Scientist: The target is a DUF6998 domain-containing protein from a Chloroflexia bacterium.

Target sequence: MDELRARKLIRSANNPVADYAEGLVAAKLDLTLAPGATPGYDAIGRDGTKYQIKARRLRPERPSRQLSAIRNLEKGSFDQLIVVLFDQTFNIEEMWQLPFDVVRDYATYRSHVNAHILNARGAVLADPRSRRLV

Starting minibinder: MNLENYSPRAREVMREFVALLPDRDQAHNAPEEFEDFLEAHLTPAELADFYARKERYPGHDLISIIFHTEDEANQ

Folding the sequences together gives this model.
């Protein structure tokens, strides 16, 4: 796991945690990954459902669950958000499926960022429309 | 956002982080990397102080802190 992370950081300008999570989610949900320049979603299911995938590591002492910013949320470019929360050794601690309407209801627009911010904690995860997959 | 709410040392490290960002799009994707950088460059006491000050202000999400730091550096 540490070697994969180091190689991804050395060889890519992209976030290796995100790339790893996309592969895991695509395998788990039988999704086809979109080409890297596809705006608004990361993968598509056999039924045409569009998925955005976001991931981060959890820290026991100072656990932040803030996800990368969601730009252009109002365009509705994805149907489902998959959130992967890893431990420090890259084992999956939690995996959540959040419908677009849930993401829209709980994400906060920040004008200076020109994007929505979502923390994968609390009310959004307790919403009855949210589903824990792992 | 008033970045003077953070300690001088934390602000120095924040500026060092944004100087390493290749572009503004990376700031959208970087909250975990920002935390990793702070943890690597602040003592535990300084890091705890950063989070204590951050928690006082609901609008101080990590990405907003990065963006405001970058904007301040470009003035």

Colleague: The structures, and every verdict on whether binding rises, falls or holds, are computed rather than measured.

Scientist: How would you categorise the binder replacements H28Y/I63T/H68F?

Colleague: Affinity-enhancing, by prediction, so this becomes the baseline. His28 touched target Ala69, Arg71 and Val113, while Tyr28 rests on Val113. Thr63 hydrogen-bonds to target Gln66, as Ile63 did through its backbone, but gives up Ser68 and Ala69. Phe68 takes over the packing on target His112. Binder Leu21 also gains target Ile10, yet these contacts don't single out a cause.

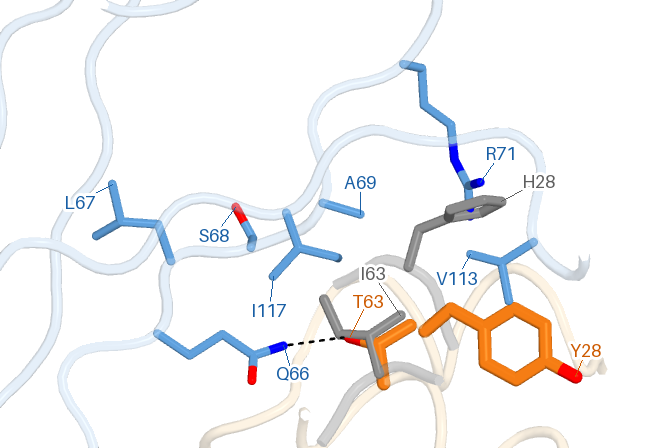
H28Y and I63T near target Gln66, Ala69, Arg71 and Val113, with old side chains gray, new ones orange and target residues blue. In every panel, a dashed line is a polar contact in that particular model; some don't hold up in repeat predictions, and the text doesn't count them.

Scientist: Suppose someone swaps in E35L. Is that an upgrade?

Colleague: No, a predicted downgrade. Glu35, in the binder's second helix, forms a salt bridge with target Arg56 and lies against Arg62. Leucine keeps only the Arg62 contact, so the missing charge probably matters.

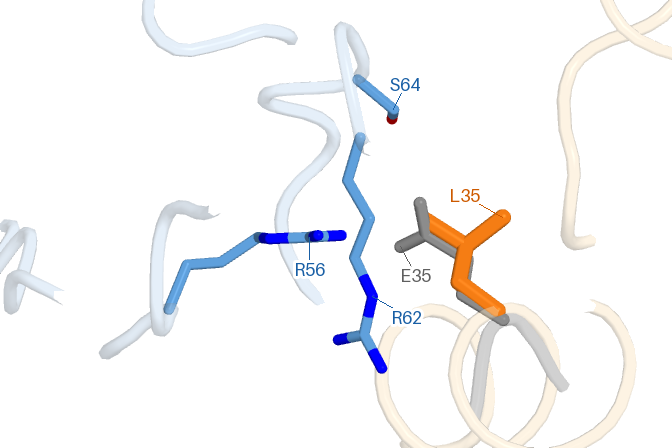
E35L beside target Arg56, Arg62 and Ser64.

Scientist: Does P22A/E35D/F68K hurt or help binding?

Colleague: It hurts badly in the prediction, leaving no reliable bound arrangement. Binder Pro22 touched target Arg11, Glu35 paired with Arg56, and Phe68 covered His112. Loosening a loop, shortening an acid and adding a positive charge could each contribute.

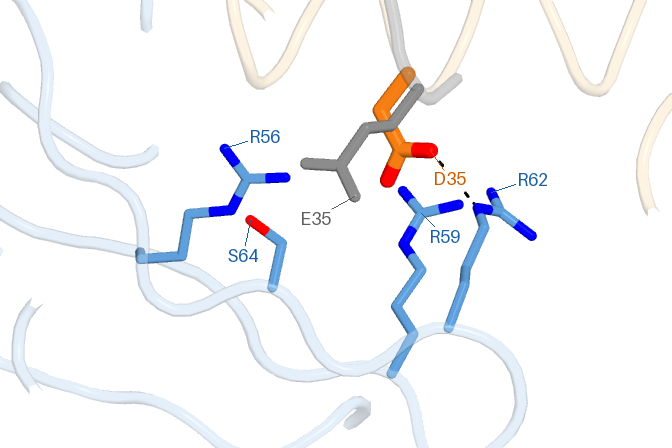
E35D with target Arg56, Arg59 and Arg62.

Scientist: Is the P31L variant expected to keep, gain or lose binding?

Colleague: Likely to gain, and it is the new baseline. Pro31, in the second helix, sat on target Ser68, whereas leucine reaches Gln66 and Leu67. That nonpolar packing, perhaps with a steadier helix, seems to outweigh the contacts binder Glu32 and Asp36 lose with target Arg57.

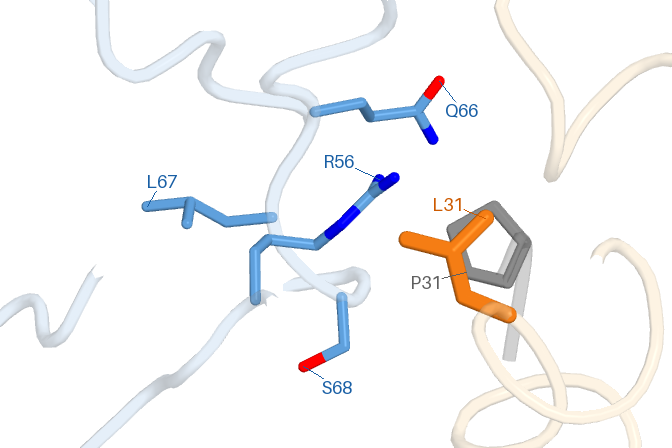
P31L near target Gln66, Leu67 and Ser68.

Scientist: Does L31F/D36E render the binder less effective?

Colleague: Yes, far less, as modelled. Phe31 keeps target Leu67 but trades Gln66 for Ser68, and Glu36 preserves the salt bridge to target Arg62. Elsewhere, binder Asp25 loses its pairing with target Arg71. The larger side chains may shift the fit, though neither is tested alone.

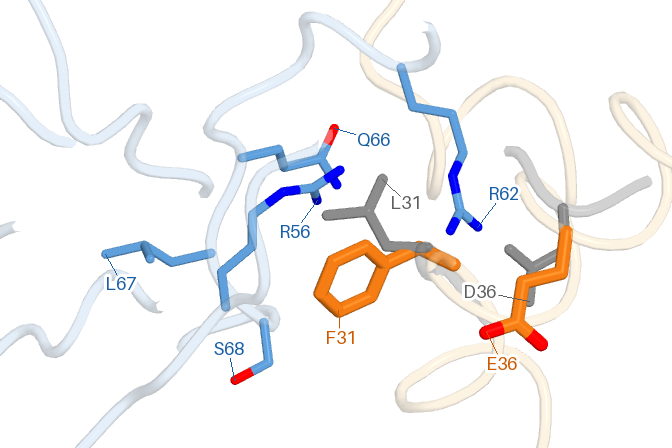
L31F and D36E with target Arg62, Gln66, Leu67 and Ser68.

Scientist: Which category does D36W/F68S fall into?

Colleague: Strongly affinity-reducing, by prediction. Trp36 abandons the salt bridge with target Arg62 and meets Met1 instead. Little Ser68 hardly reaches target His112, which also loses its hydrogen bond from binder Asp71. New contacts around target Ile10 apparently can't compensate.

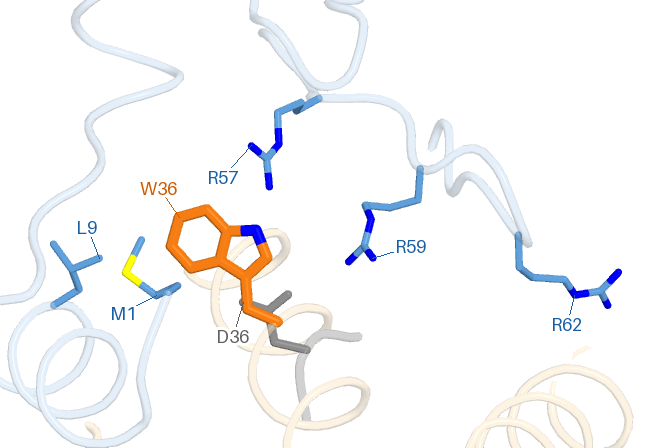
D36W with target Met1, Arg57, Arg59 and Arg62.

Scientist: Would swapping in D36N/S64N be an upgrade?

Colleague: No, a downgrade in the model. Asn64, in the fourth helix, rests on target Val113, which serine only grazed. Asn36 reduces the salt bridge with target Arg62 to a neutral hydrogen bond, a plausible cost.

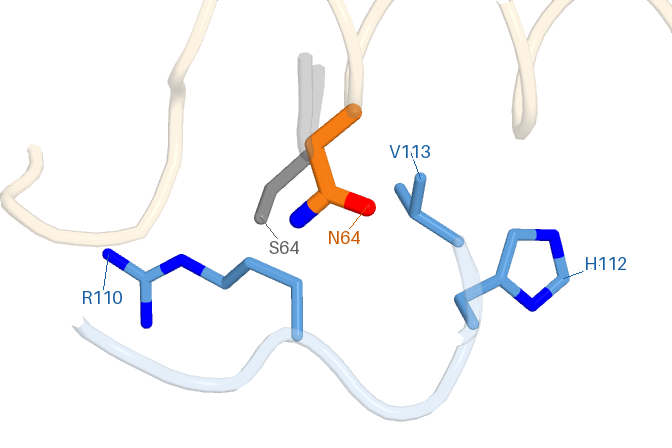
S64N beside target Arg110, His112 and Val113.

Scientist: Say whether L47I/S64W hurts or helps.

Colleague: It is predicted to hurt. Both original residues were marginal at the interface. Now Ile47 meets target Arg62 and Trp64 meets His112, while binder Asp61 slips off target Ile117. The mostly added contacts don't explain the decline.

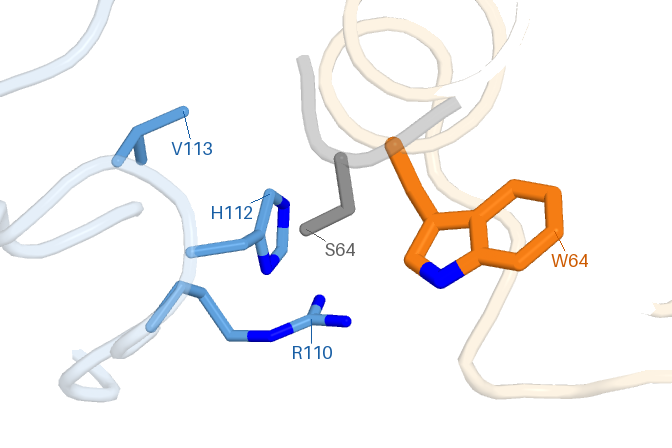
S64W beside target Arg110, His112 and Val113.

Scientist: Should E39K keep, gain or lose binding?

Colleague: It is likely to lose a great deal. Binder Glu39 bridges target Arg59 and Arg62, despite the like charge of nearby Glu61. Lysine pairs with Glu61, but forfeits both arginines and puts a positive charge beside Arg62. The arginines appear to dominate this loop.

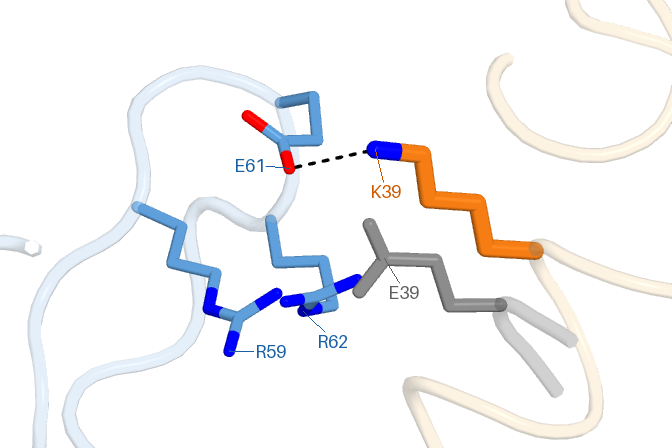
E39K among target Arg59, Glu61 and Arg62.

Scientist: Does F67M/F68L make the binder less effective?

Colleague: Yes, less effective by prediction. These fourth-helix positions keep their partners, Met67 on target Val113 and Leu68 on His112. Flat, rigid rings may fit better, but the contacts alone don't show why.

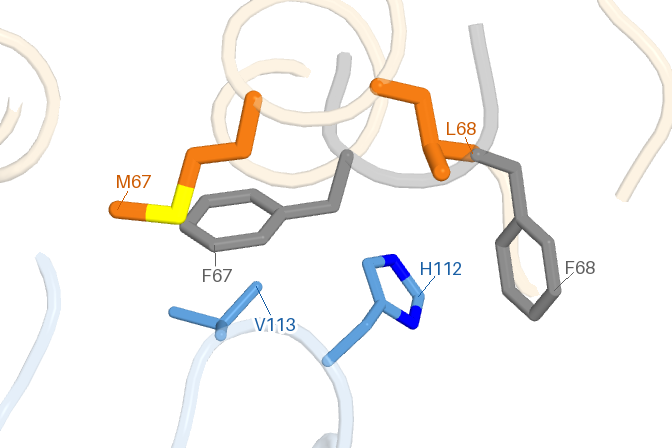
F67M and F68L against target His112 and Val113.

Scientist: Categorise E35D/F67Y/D71S.

Colleague: Sharply affinity-reducing, as computed. Asp35 retains the salt bridge to target Arg56, and Tyr67 adds His112 to its Val113 contact. However, Ser71 drops the hydrogen bond to target His112, and binder Tyr28 loses its own to the Val113 backbone. Those losses may matter, but no replacement can be blamed individually.

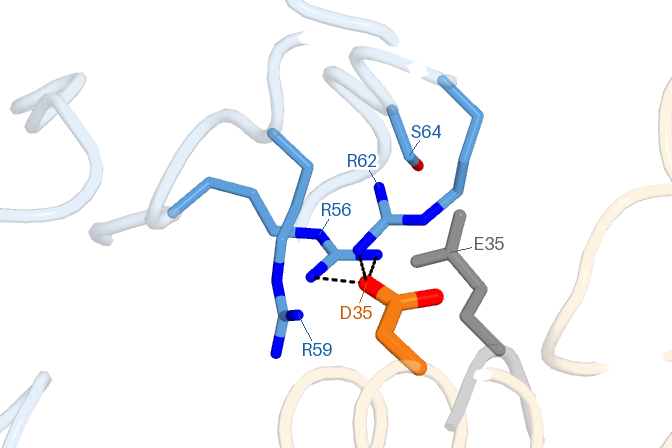
E35D near target Arg56, Arg59 and Arg62.

Scientist: Suppose we take E33Q/D36H/L62V. An upgrade?

Colleague: No, an expected downgrade. Glu33 scarcely met the target, whereas Gln33 hydrogen-bonds to its backbone at Leu9 and Asn14. Val62 keeps the backbone bond to target Gln66. His36 loses the salt bridge to target Arg62, again suggesting that an acid belongs there.

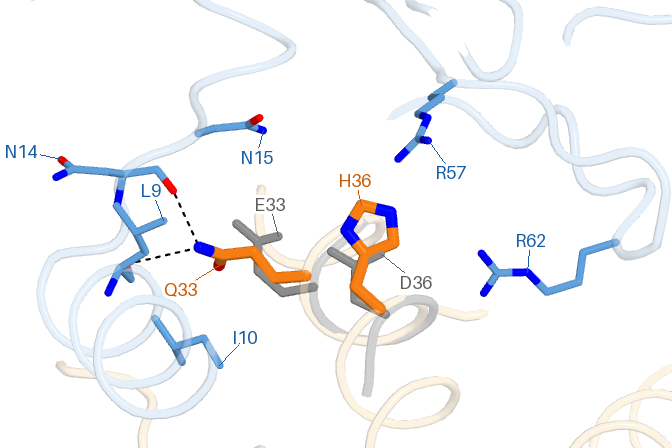
E33Q and D36H with target Leu9, Ile10, Asn14, Arg57 and Arg62.

Scientist: Does R24Y/E32M/L47M help or hurt?

Colleague: It hurts severely in the model, with no trustworthy placement on the target. Binder Arg24 and Leu47 were peripheral, but Glu32 held target Arg56 by a salt bridge and the Arg57 backbone by a hydrogen bond. Methionine can replace neither, making it a suspect, though unproven.

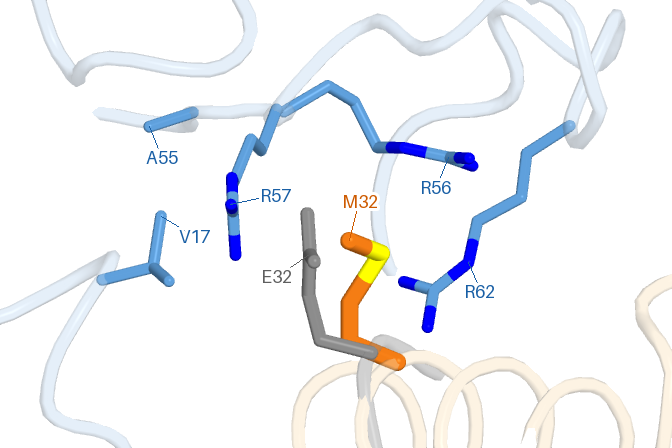
E32M, laid onto the earlier design's pose, near target Arg56 and Arg57.

Scientist: Is Y51W expected to keep, gain or lose binding?

Colleague: Likely to keep it, so the baseline stays. In the third helix, Tyr51 lies on target Arg62 and Pro63, while tryptophan moves along to Pro63 and Ser64. Binder Glu35 gains a salt bridge to target Arg62. It looks like an even exchange.

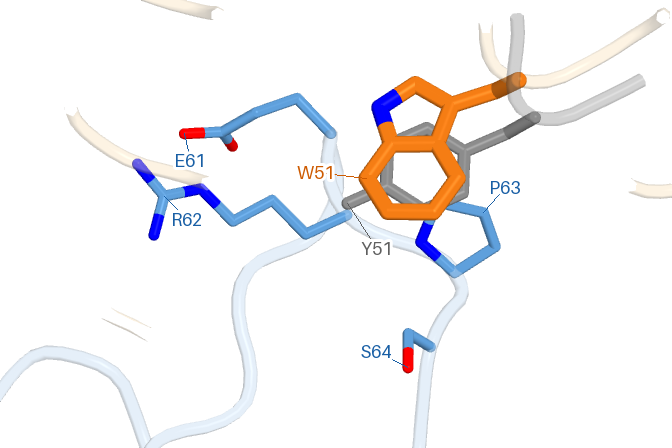
Y51W along target Arg62, Pro63 and Ser64.

Scientist: Does E33Y/F68T leave the binder less effective?

Colleague: No, about equally effective by prediction, and it isn't carried forward. Tyr33 gains packing on target Leu9 and Ile10 and a bond to the Asn14 backbone. Thr68 hydrogen-bonds to target His112 instead of packing on it, while binder Asp71 lets go. Gains and losses may cancel.

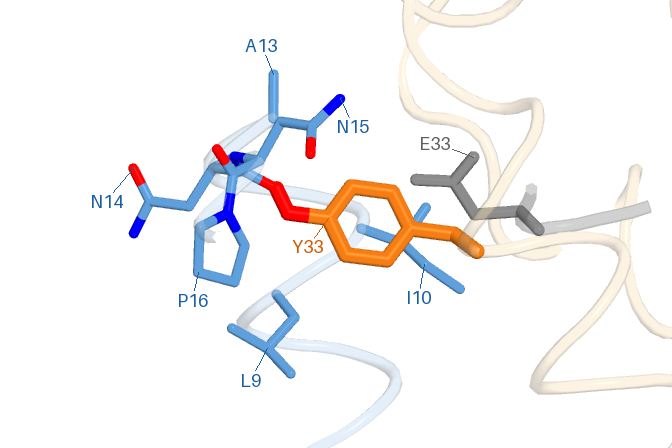
E33Y beside target Leu9, Ile10 and Asn14.

Scientist: How do you classify Y28W/E35D/D61T?

Colleague: Heavily affinity-reducing in the prediction, without a credible complex. Binder Tyr28 sat on target Arg71 and Val113, Glu35 paired with Arg56, and Asp61 with Arg110. A bulkier ring, a shorter acid and a deleted charge disturb separate sites, so the cause is unresolved.

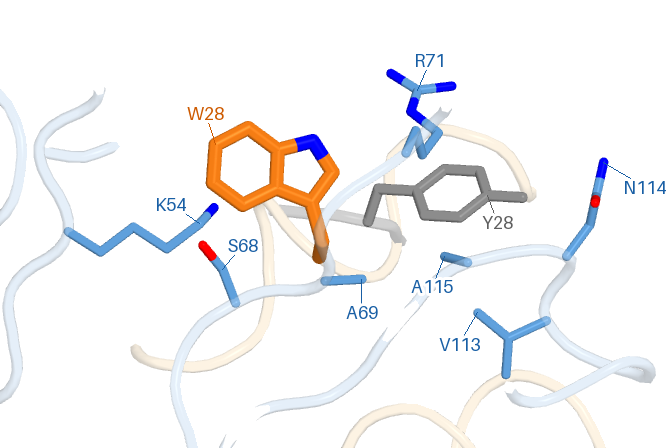
Y28W, laid onto the earlier design's pose, near target Ala69, Arg71 and Val113.

Scientist: Would E33P/L47F be an upgrade?

Colleague: Yes, a predicted upgrade, and the new baseline. Leu47 only skimmed target Glu61, while Phe47 lies against Glu61 and Arg62, whose long side chains can support a ring. Pro33 just brushes target Ile10, but binder Leu20 now packs there and His41 reaches target Glu3. Proline might reposition the helix, so either replacement could contribute.

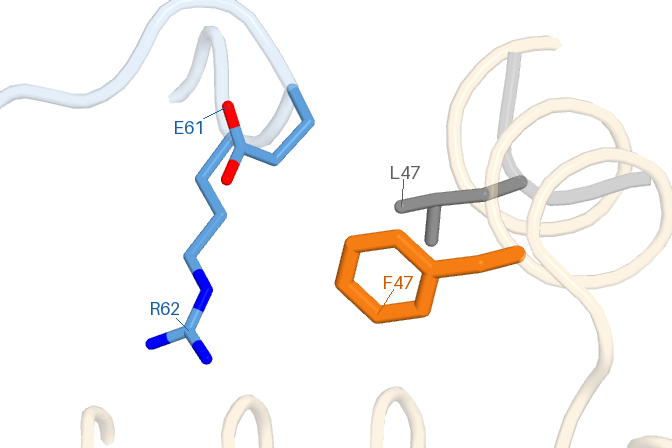
L47F beside target Glu61 and Arg62.

Scientist: Say whether F37Y/F67Y helps or hurts.

Colleague: It hurts, according to the model. Phe37 rested on target Arg7 and Ile10, but Tyr37 leaves them and merely grazes Glu3. A hydroxyl may be unwelcome on that partly nonpolar patch. Tyr67 again spans target His112 and Val113, with its own effect unknown.

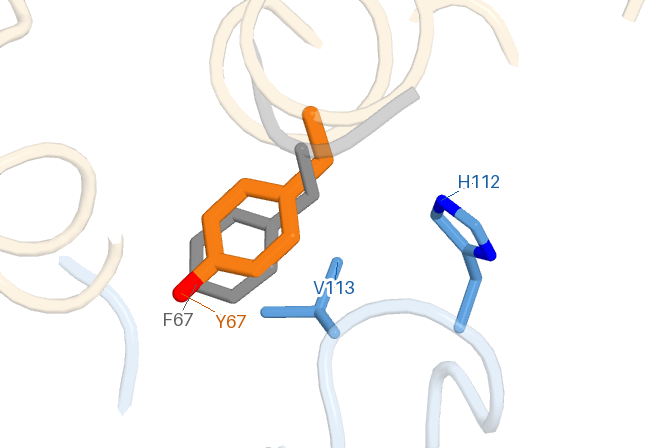
F67Y next to target His112 and Val113.

Scientist: Will N29D/Y51W keep, gain or lose binding?

Colleague: It is likely to gain, becoming the baseline. Asp29, like asparagine, hardly contacts target Asn15 and Ser68. Trp51 retains tyrosine's packing on target Arg62, Pro63 and Ser64, and adds a hydrogen bond to the Glu61 backbone, which its ring NH can donate. Binder Leu31 and Glu32 engage target Arg56, while His41 releases Glu3. Y51W alone was neutral earlier, so the gain may depend on Asp29 or the changed baseline.

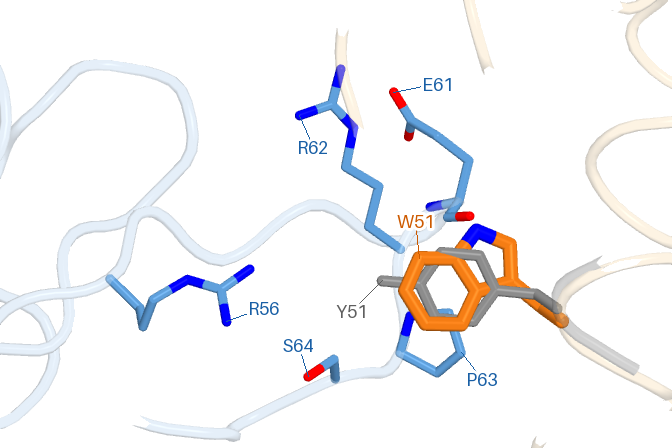
Y51W with target Arg56, Glu61, Arg62, Pro63 and Ser64.

Scientist: Which design is best overall?

Colleague: That one, carrying H28Y/N29D/P31L/E33P/L47F/Y51W/I63T/H68F. It is predicted to bind far better than the start, with a confidently modelled interface.

Final sequence: MNLENYSPRAREVMREFVALLPDRDQAYDALEPFEDFLEAHLTPAEFADFWARKERYPGHDLTSIIFFTEDEANQ

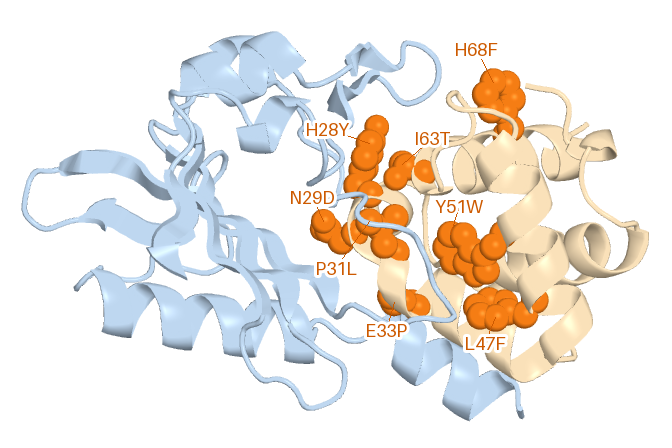
The final complex, with the target pale blue, the binder pale orange and side chains differing from the start as orange spheres.

Scientist: So what does this target want from a binder?

Colleague: The predictions favor acids facing its arginines: binder Glu32, Glu35, Asp36 and Glu39 along target Arg56, Arg59 and Arg62, with Asp25 at Arg71 and Asp61 at Arg110. Single replacements support this best at positions 35 and 39.

They also favor well-sized packing groups. Binder Leu31 suits target Gln66 and Leu67, while Phe47 and Trp51 cover the loop from Glu61 to Ser64. Binder Tyr28, Phe67 and Phe68 lie on target Val113 or His112, and Phe17, Leu20 and Leu21 gather around Ile10. Hydrogen bonds run from binder Leu62 and Thr63 to target Gln66, and from Asp71 to His112.

They disfavor lysine at binder position 39 and leucine at 35. Every variant that shortens Glu35 or replaces Asp36 also fares worse, though always alongside other replacements. Extra contacts alone, as with larger residues at position 64, are no assurance of better predicted binding.